The binder, an antibody Fv, covers a patch of a GCN5-related N-acetyltransferase from Methyloversatilis universalis where several strands and an acidic turn lie between a helix and arginine-bearing loops. No binding has been measured: every structure and effect here comes from prediction.

Target: MPPQPLHIRPAIADDAADITRLVNTAYRPQAGEEGWTHESALIRGARTDPAAVAALIASSGDHAVLLTGLLDDALVACVRIEADADGAHIGMLAVTPARQTGGLGRQMLQAAEDWARTRFGATVALLTVIGERTELKAFYLRRGYRDCGRRLPYPADGRSGQPLRGTLDLHLLEKDLAERA

Starting binder: VH: EVQLVESGAEVKKPGASVKVSCKASGYTFTDYTMHWVRQAPGQRLEWMGWIQPYSGRTKYSQKFQDRVTITRDTSASTAYMELSSLRSEDTAIYYCARREYFPSPNFFLPYSSTMAYWGQGTLVTVSS VL: QSALTQPASVSGSPGQSITISCTGTSSDKVDINKVSWFQQHPGKAPKLMLYDVSTRPSGVSSRFSGSKSGNTASLTISGLQAEDEADYYCSSLGSGNTMVFGGGTKLTVL

This is the structural model for those sequences.
Amino acid sequence: MPPQPLHIRPAIADDAADITRLVNTAYRPQAGEEGWTHESALIRGARTDPAAVAALIASSGDHAVLLTGLLDDALVACVRIEADADGAHIGMLAVTPARQTGGLGRQMLQAAEDWARTRFGATVALLTVIGERTELKAFYLRRGYRDCGRRLPYPADGRSGQPLRGTLDLHLLEKDLAERA
Amino acid sequence: EVQLVESGAEVKKPGASVKVSCKASGYTFTDYTMHWVRQAPGQRLEWMGWIQPYSGRTKYSQKFQDRVTITRDTSASTAYMELSSLRSEDTAIYYCARREYFPSPNFFLPYSSTMAYWGQGTLVTVSS
Amino acid sequence: QSALTQPASVSGSPGQSITISCTGTSSDKVDINKVSWFQQHPGKAPKLMLYDVSTRPSGVSSRFSGSKSGNTASLTISGLQAEDEADYYCSSLGSGNTMVFGGGTKLTVL
């Protein structure tokens, strides 16, 4: 049977619980549920919670959006975009572990880049990746991102989990968004 | 200690150009975006643009984009703002300002940024 | 005309509270959630007082607080003191990764 097309739309308030589950499963799965994007070896605790996701959905507008990807009405992917003075930040890219090898991550990333360029007017996309997550970093490099050399400490406030080792660095990656002259 | 030291005051004729420097110390120069902001006498602050010193990427205010060039010399930890085709209304104090990254209550971006450290300002006077 | 609108002036007596508004317009796509406030005394560089609407950096008095409602951010100064007399600017994100400043508010302490 041919695969169903991925349907991408902005999240709505009713999506908050499903997105929370998706993000936590993709990033901090239980044993035996791991996909290649997980970080349970590096960080203990949940990646997010329903109140945080609901706040992100509610803050969407001219400078931020949370996109969902659906197959047969099932929420299988998401990505967050927020613009600031530096550019459009792309993150919380999550694909359900069972489907992480099927190109859905690439499709969601492309949709986020298109939204950043056409809706937010951004000329650069920015993202961070934990440096030890070499497979995830390689994924972004294959998608045209480059390591800009900047490093940021992983947040110490516990809202996105607790690092298992003393310090973790976020590697900042950037990609020029094509401008049609 | 983070310090931003700007070049000295300048007097220019209409039609000339001026290049203001901002020497940074006390931090890794390439890690932080540098803004340029001006203020004519008795007037409001005006954002002119920014540079990311590692990449050299710039963004300019639409008002200034045809006349301003922001550059840097990473080996000297110095940012530059050049304004061409000067007019009398370009008489102003020109500030460099370093973006700072603060912990954020935002549930997505762990840091927010704003212009936290400012140079002392450079007076540029344009008169015939 | 600025994408962020501030009153031109505000005044108060020592000990009072005053509020300075900063209103964006939807047509200019200013991000009211990223408002910073700067204090500027005559002849001095601006000083950061608040960021992210309401967060004080280290060293700023708790007499300075911030809030937002709708598309308006507000700076409140309680227990007004003579040294609070200054110009106050809001700033935030504009479209296309630009920055904007409000027109500024002159605070006079009577």

Binder residues are marked HC (heavy chain) or LC (light chain), and unmarked residues are the target's. Numbering is sequential along each chain. Each trial mutates the template, the best design so far, initially the starting binder.

When HC F108→N is modeled, the complex is greatly destabilized. The original ring, in CDR-H3, lies against helix residue L56 and against R80, E82, H89, I90, G91 and M92. Asparagine yields no reliable pose, probably because a small polar group cannot fill this site.

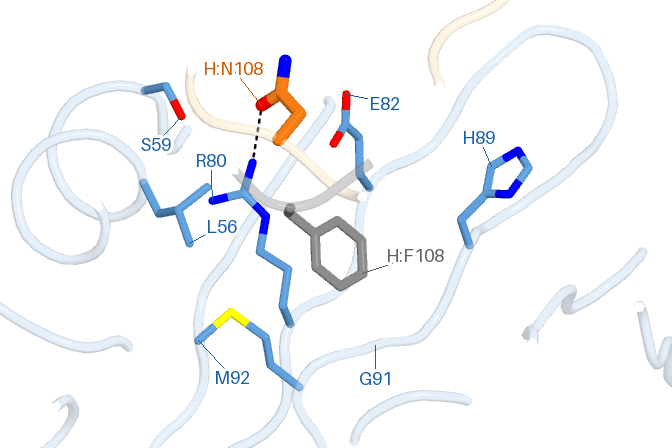
HC F108→N near L56, R80, E82 and H89, with the old side chain gray, the new one orange and target residues blue. The close-ups each come from a single predicted structure, whose polar contacts are dashed; the description keeps to bonds found in a majority of the models.

Of the template and HC Y101→V, the better predicted binder is the template, by far. This CDR-H3 tyrosine hydrogen-bonds to D86 and R150 and rests against the latter. Valine has neither its reach nor its hydroxyl, which may be why no convincing complex forms.

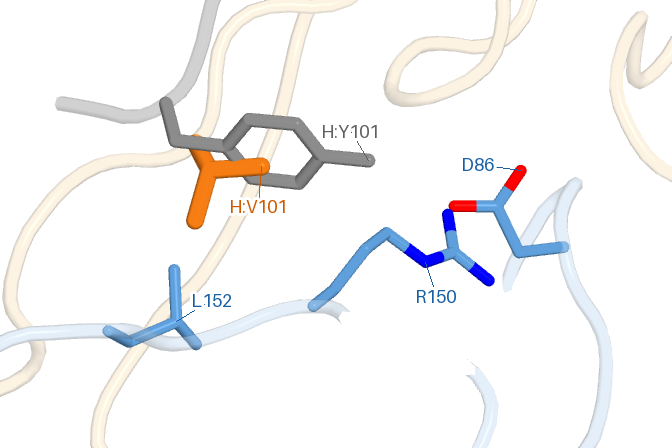
HC Y101→V with D86, R150 and L152.

Carrying HC R99→Y + HC F107→L, the binder is predicted to match the template. Within CDR-H3, tyrosine trades a salt bridge with D86 for a hydrogen bond to the A85 backbone, while leucine loses the phenylalanine's contact with A52, A55 and L56. Either these contacts matter little or the changes offset each other. The template stays.

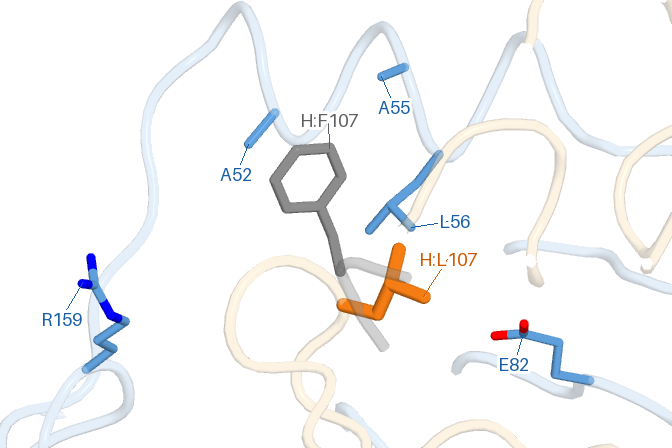
HC F107→L with A52, A55 and L56.

Modeling LC L93→R destabilizes the complex severely. The CDR-L3 leucine nestles against H63, A83, D84 and A85, and with arginine the binder finds no dependable placement. Despite the nearby aspartate, this spot seems too snug for a long, charged side chain.

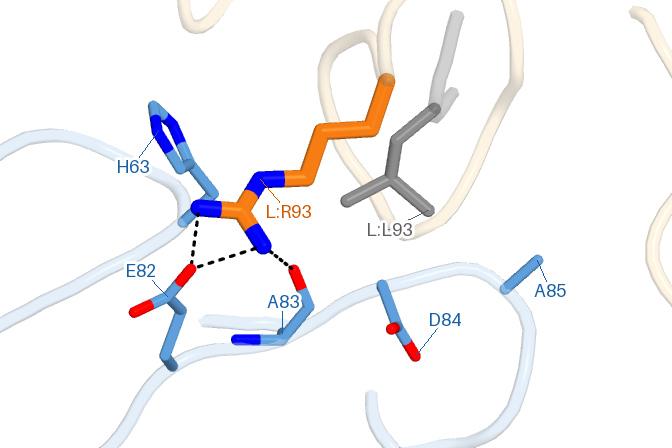
LC L93→R with H63, A83, D84 and A85.

Between HC S113→P and the template, the prediction strongly favors the template. The CDR-H3 serine only grazes D84 and D86. Proline settles against D84, but HC R99 loses contact with A85, and HC F108 with E82. Its rigid backbone may distort the loop.

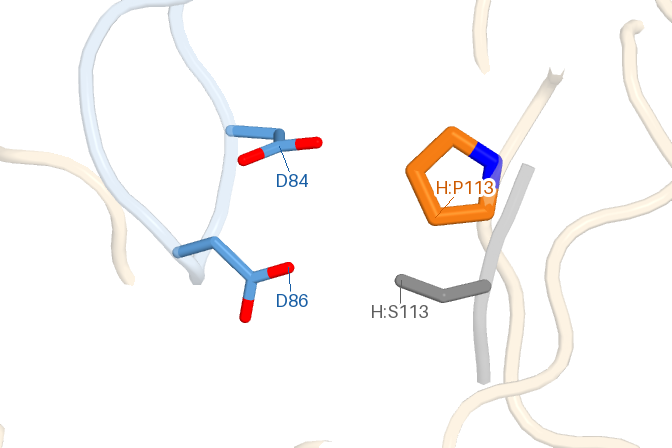
HC S113→P with D84 and D86.

With HC F107→L + LC L93→F, the predicted interaction is weaker than the template's. The new leucine leaves the helix for R159 and a backbone hydrogen bond to R47. The new phenylalanine keeps D84 and A85 but loses H63 and A83, and HC Y111 releases P153. Since HC F107→L was tolerated in another pair, suspicion falls on the bulkier LC residue, though neither is tested alone.

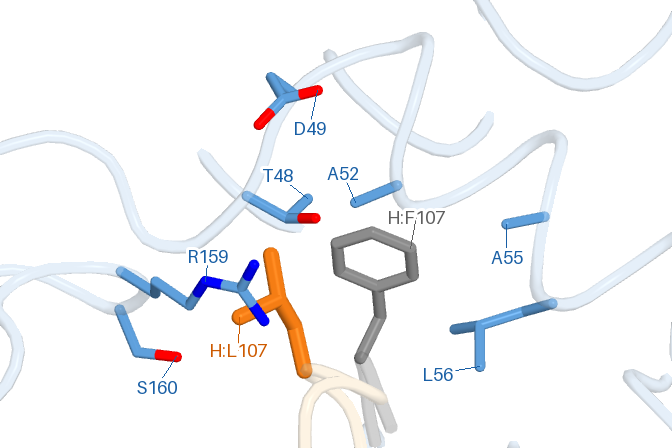
HC F107→L with A52, L56 and R159.

When HC R99→I is modeled, the complex is essentially unaffected, and the template stands. Isoleucine still touches D86 but cannot form a salt bridge, while HC S113 gains a hydrogen bond to D84. As the tyrosine variant also suggests, the charge here appears dispensable.

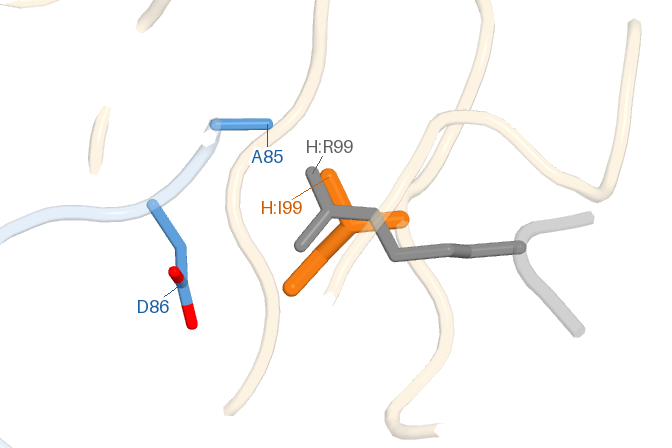
HC R99→I with A85 and D86.

Of the template and LC D31→A, neither is the better predicted binder, so the mutation is dropped. Alanine at this CDR-L1 position touches H63 just as aspartate does, suggesting that the carboxylate adds little.

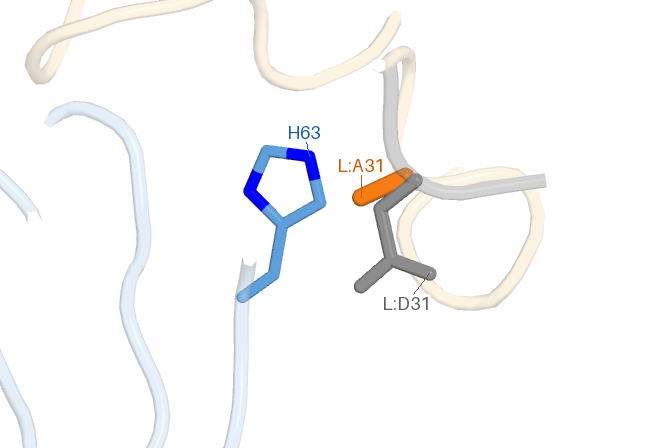
LC D31→A with H63.

Carrying HC N106→W, the binder is expected to hold the target far more weakly than the template does. The CDR-H3 asparagine hydrogen-bonds to E82 and, through its backbone, to R159. Tryptophan instead lies on A52, A55 and L56, while HC F107 loses the first two and the binder shifts. The large ring seems to displace its neighbor.

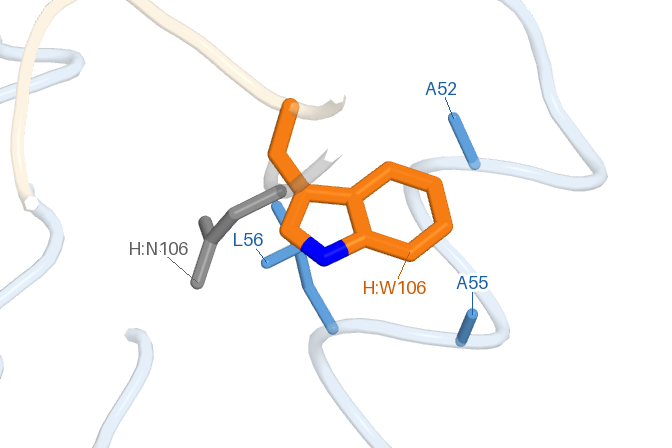
HC N106→W with A52, A55 and L56, the old binder overlaid on the new pose.

Modeled with HC N106→D, the complex is greatly destabilized and has no trustworthy pose. Aspartate is about the size of asparagine, but replaces a hydrogen-bond donor with a negative charge that E82 probably repels.

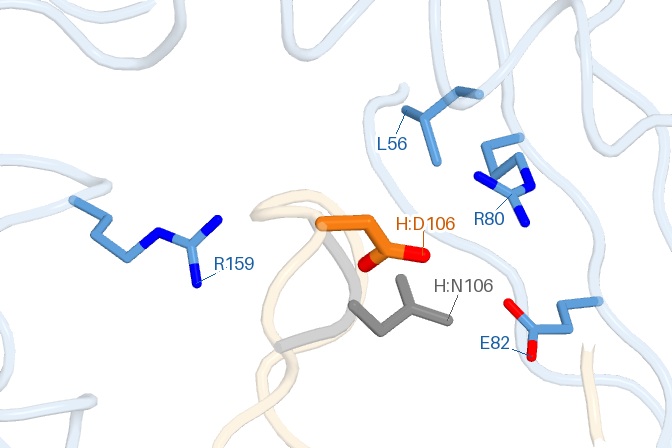
HC N106→D with R80, E82 and R159.

Set against HC N106→R, the template is the better predicted binder. Arginine could in principle pair with E82, yet makes no lasting target contact, and the backbone bond from HC S104 to R159 disappears. Taken together, the substitutions suggest this position needs a small, neutral side chain.

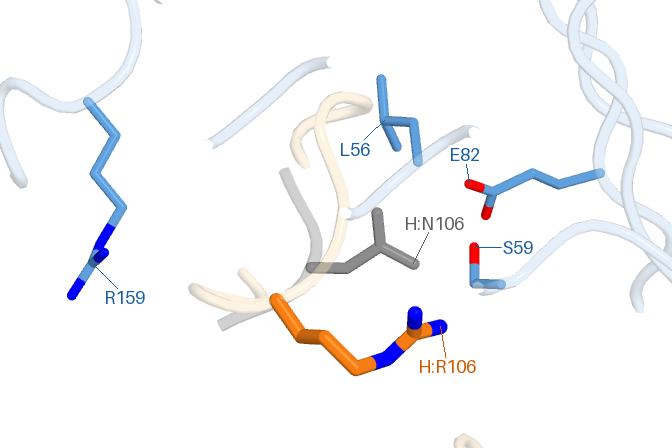
HC N106→R with E82 and R159.

With HC R57→S, the computed interaction is stronger than the template's. The CDR-H2 arginine touches V124 and forms salt bridges with E174 and D176, but sits near the positive R146. Serine keeps just a hydrogen bond to D176, and HC K59 gains one to the G121 backbone. Relief from repulsion and crowding may outweigh the lost bridges. This variant becomes the template.

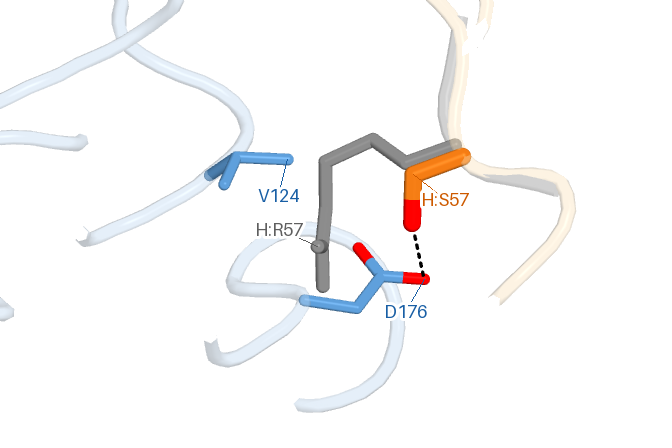
HC R57→S with V124 and D176, the old binder overlaid on the new pose.

When HC Q52→R + LC T55→Q is modeled, the complex is stabilized, and both mutations carry forward. The CDR-H2 glutamine only skims the target, whereas arginine lies against V124 and forms salt bridges with D86 and E174. LC position 55, in CDR-L2, makes no consistent contact before or after. Charge pairing is a plausible explanation, but the trial does not separate the mutations.

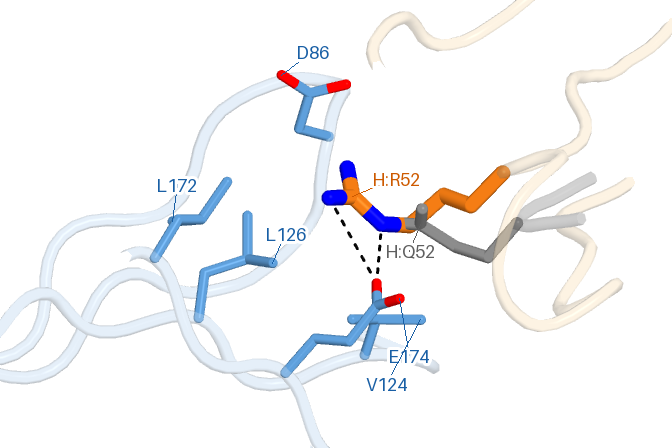
HC Q52→R with D86, V124 and E174.

Of the template and HC D31→E, the better predicted binder is the variant, which becomes the new template. In CDR-H1, aspartate touches R150 and hydrogen-bonds to it through the backbone. Glutamate gives up that bond but lies along both G149 and R150. Elsewhere, HC R99 gains a salt bridge with D84 as HC R52 loses its bridge with D86. Extra reach may help, though these mixed changes do not clearly explain the gain.

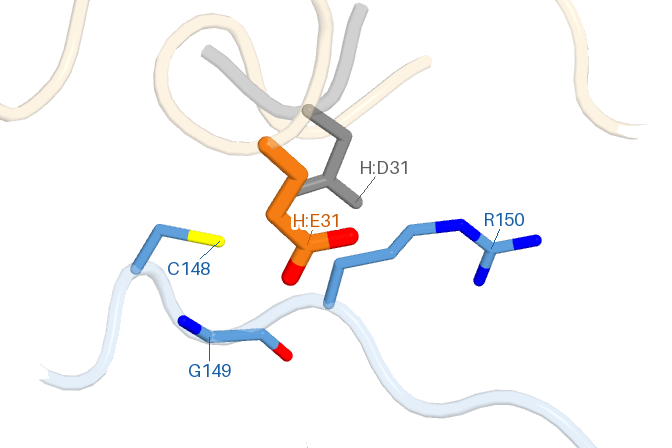
HC D31→E with G149 and R150.

Carrying HC F108→E + HC Y111→V, the binder has a weaker predicted interaction than the template. Glutamate retains only L56 from the phenylalanine's broad site and brings a negative charge toward E82. Valine keeps L152 but loses the tyrosine's packing and hydrogen bond with P153. The CDR-H3 backbone bonds to R159 also vanish. Either lost ring could be responsible.

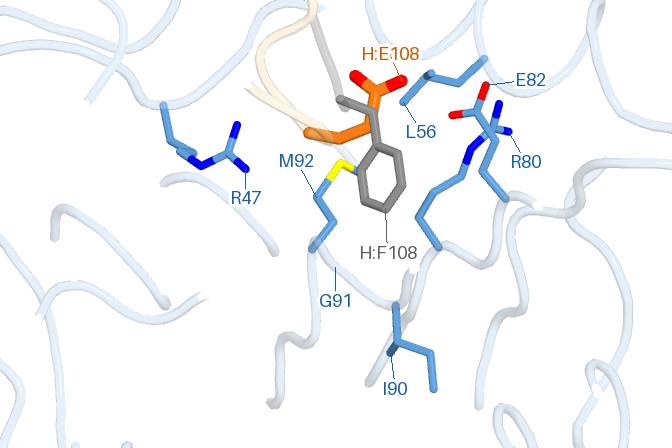
HC F108→E with L56, R80, E82 and M92.

Modeling HC Y32→T leaves the complex about as stable, and the template is kept. In the template, this CDR-H1 tyrosine rests on R150 and hydrogen-bonds to it, while threonine hardly reaches it. The contacts do not show why that loss costs so little.

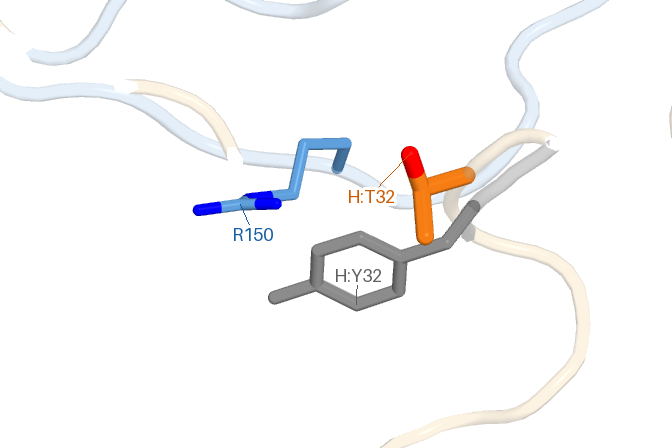
HC Y32→T with R150.

Between the template and HC W50→F, the prediction favors neither, so tryptophan stays. Phenylalanine cannot hydrogen-bond to the A85 backbone, but it touches A85 and preserves the packing on D86 and V124. An aromatic ring seems sufficient at this CDR-H2 position.

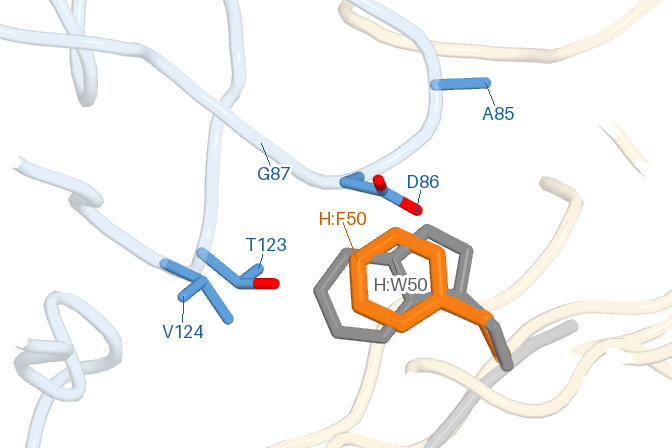
HC W50→F with A85, D86 and V124.

The best design overall carries HC D31→E + HC Q52→R + HC R57→S + LC T55→Q. It has a confidently modeled interface and is predicted to bind far better than the starting binder.

Final binder: VH: EVQLVESGAEVKKPGASVKVSCKASGYTFTEYTMHWVRQAPGQRLEWMGWIRPYSGSTKYSQKFQDRVTITRDTSASTAYMELSSLRSEDTAIYYCARREYFPSPNFFLPYSSTMAYWGQGTLVTVSS VL: QSALTQPASVSGSPGQSITISCTGTSSDKVDINKVSWFQQHPGKAPKLMLYDVSQRPSGVSSRFSGSKSGNTASLTISGLQAEDEADYYCSSLGSGNTMVFGGGTKLTVL

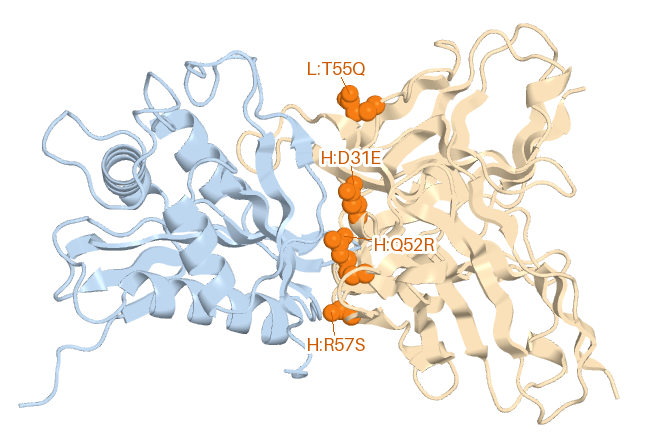
The final complex, with the target pale blue, the binder pale orange and side chains that differ from the start as orange spheres.

For this target, the predictions favor an aromatic ring at HC 108, between L56 and the strands, and tyrosine at HC 101, against R150. They favor leucine at LC 93, beside H63 and the acidic turn, and a small, neutral asparagine at HC 106, whose backbone bonds to R159. Tyrosine at HC 111 is worth keeping against P153, although its role is not isolated.

Around this core, they favor a small polar residue at HC 57 near D176, glutamate at HC 31 along R150 and, with less certain credit, arginine at HC 52 facing E174. HC 32, HC 50, HC 99 and LC 31 appear more forgiving. The changes to avoid are shrinking the rings at HC 101 or HC 108, adding bulk or charge at HC 106 or LC 93, and placing proline at HC 113.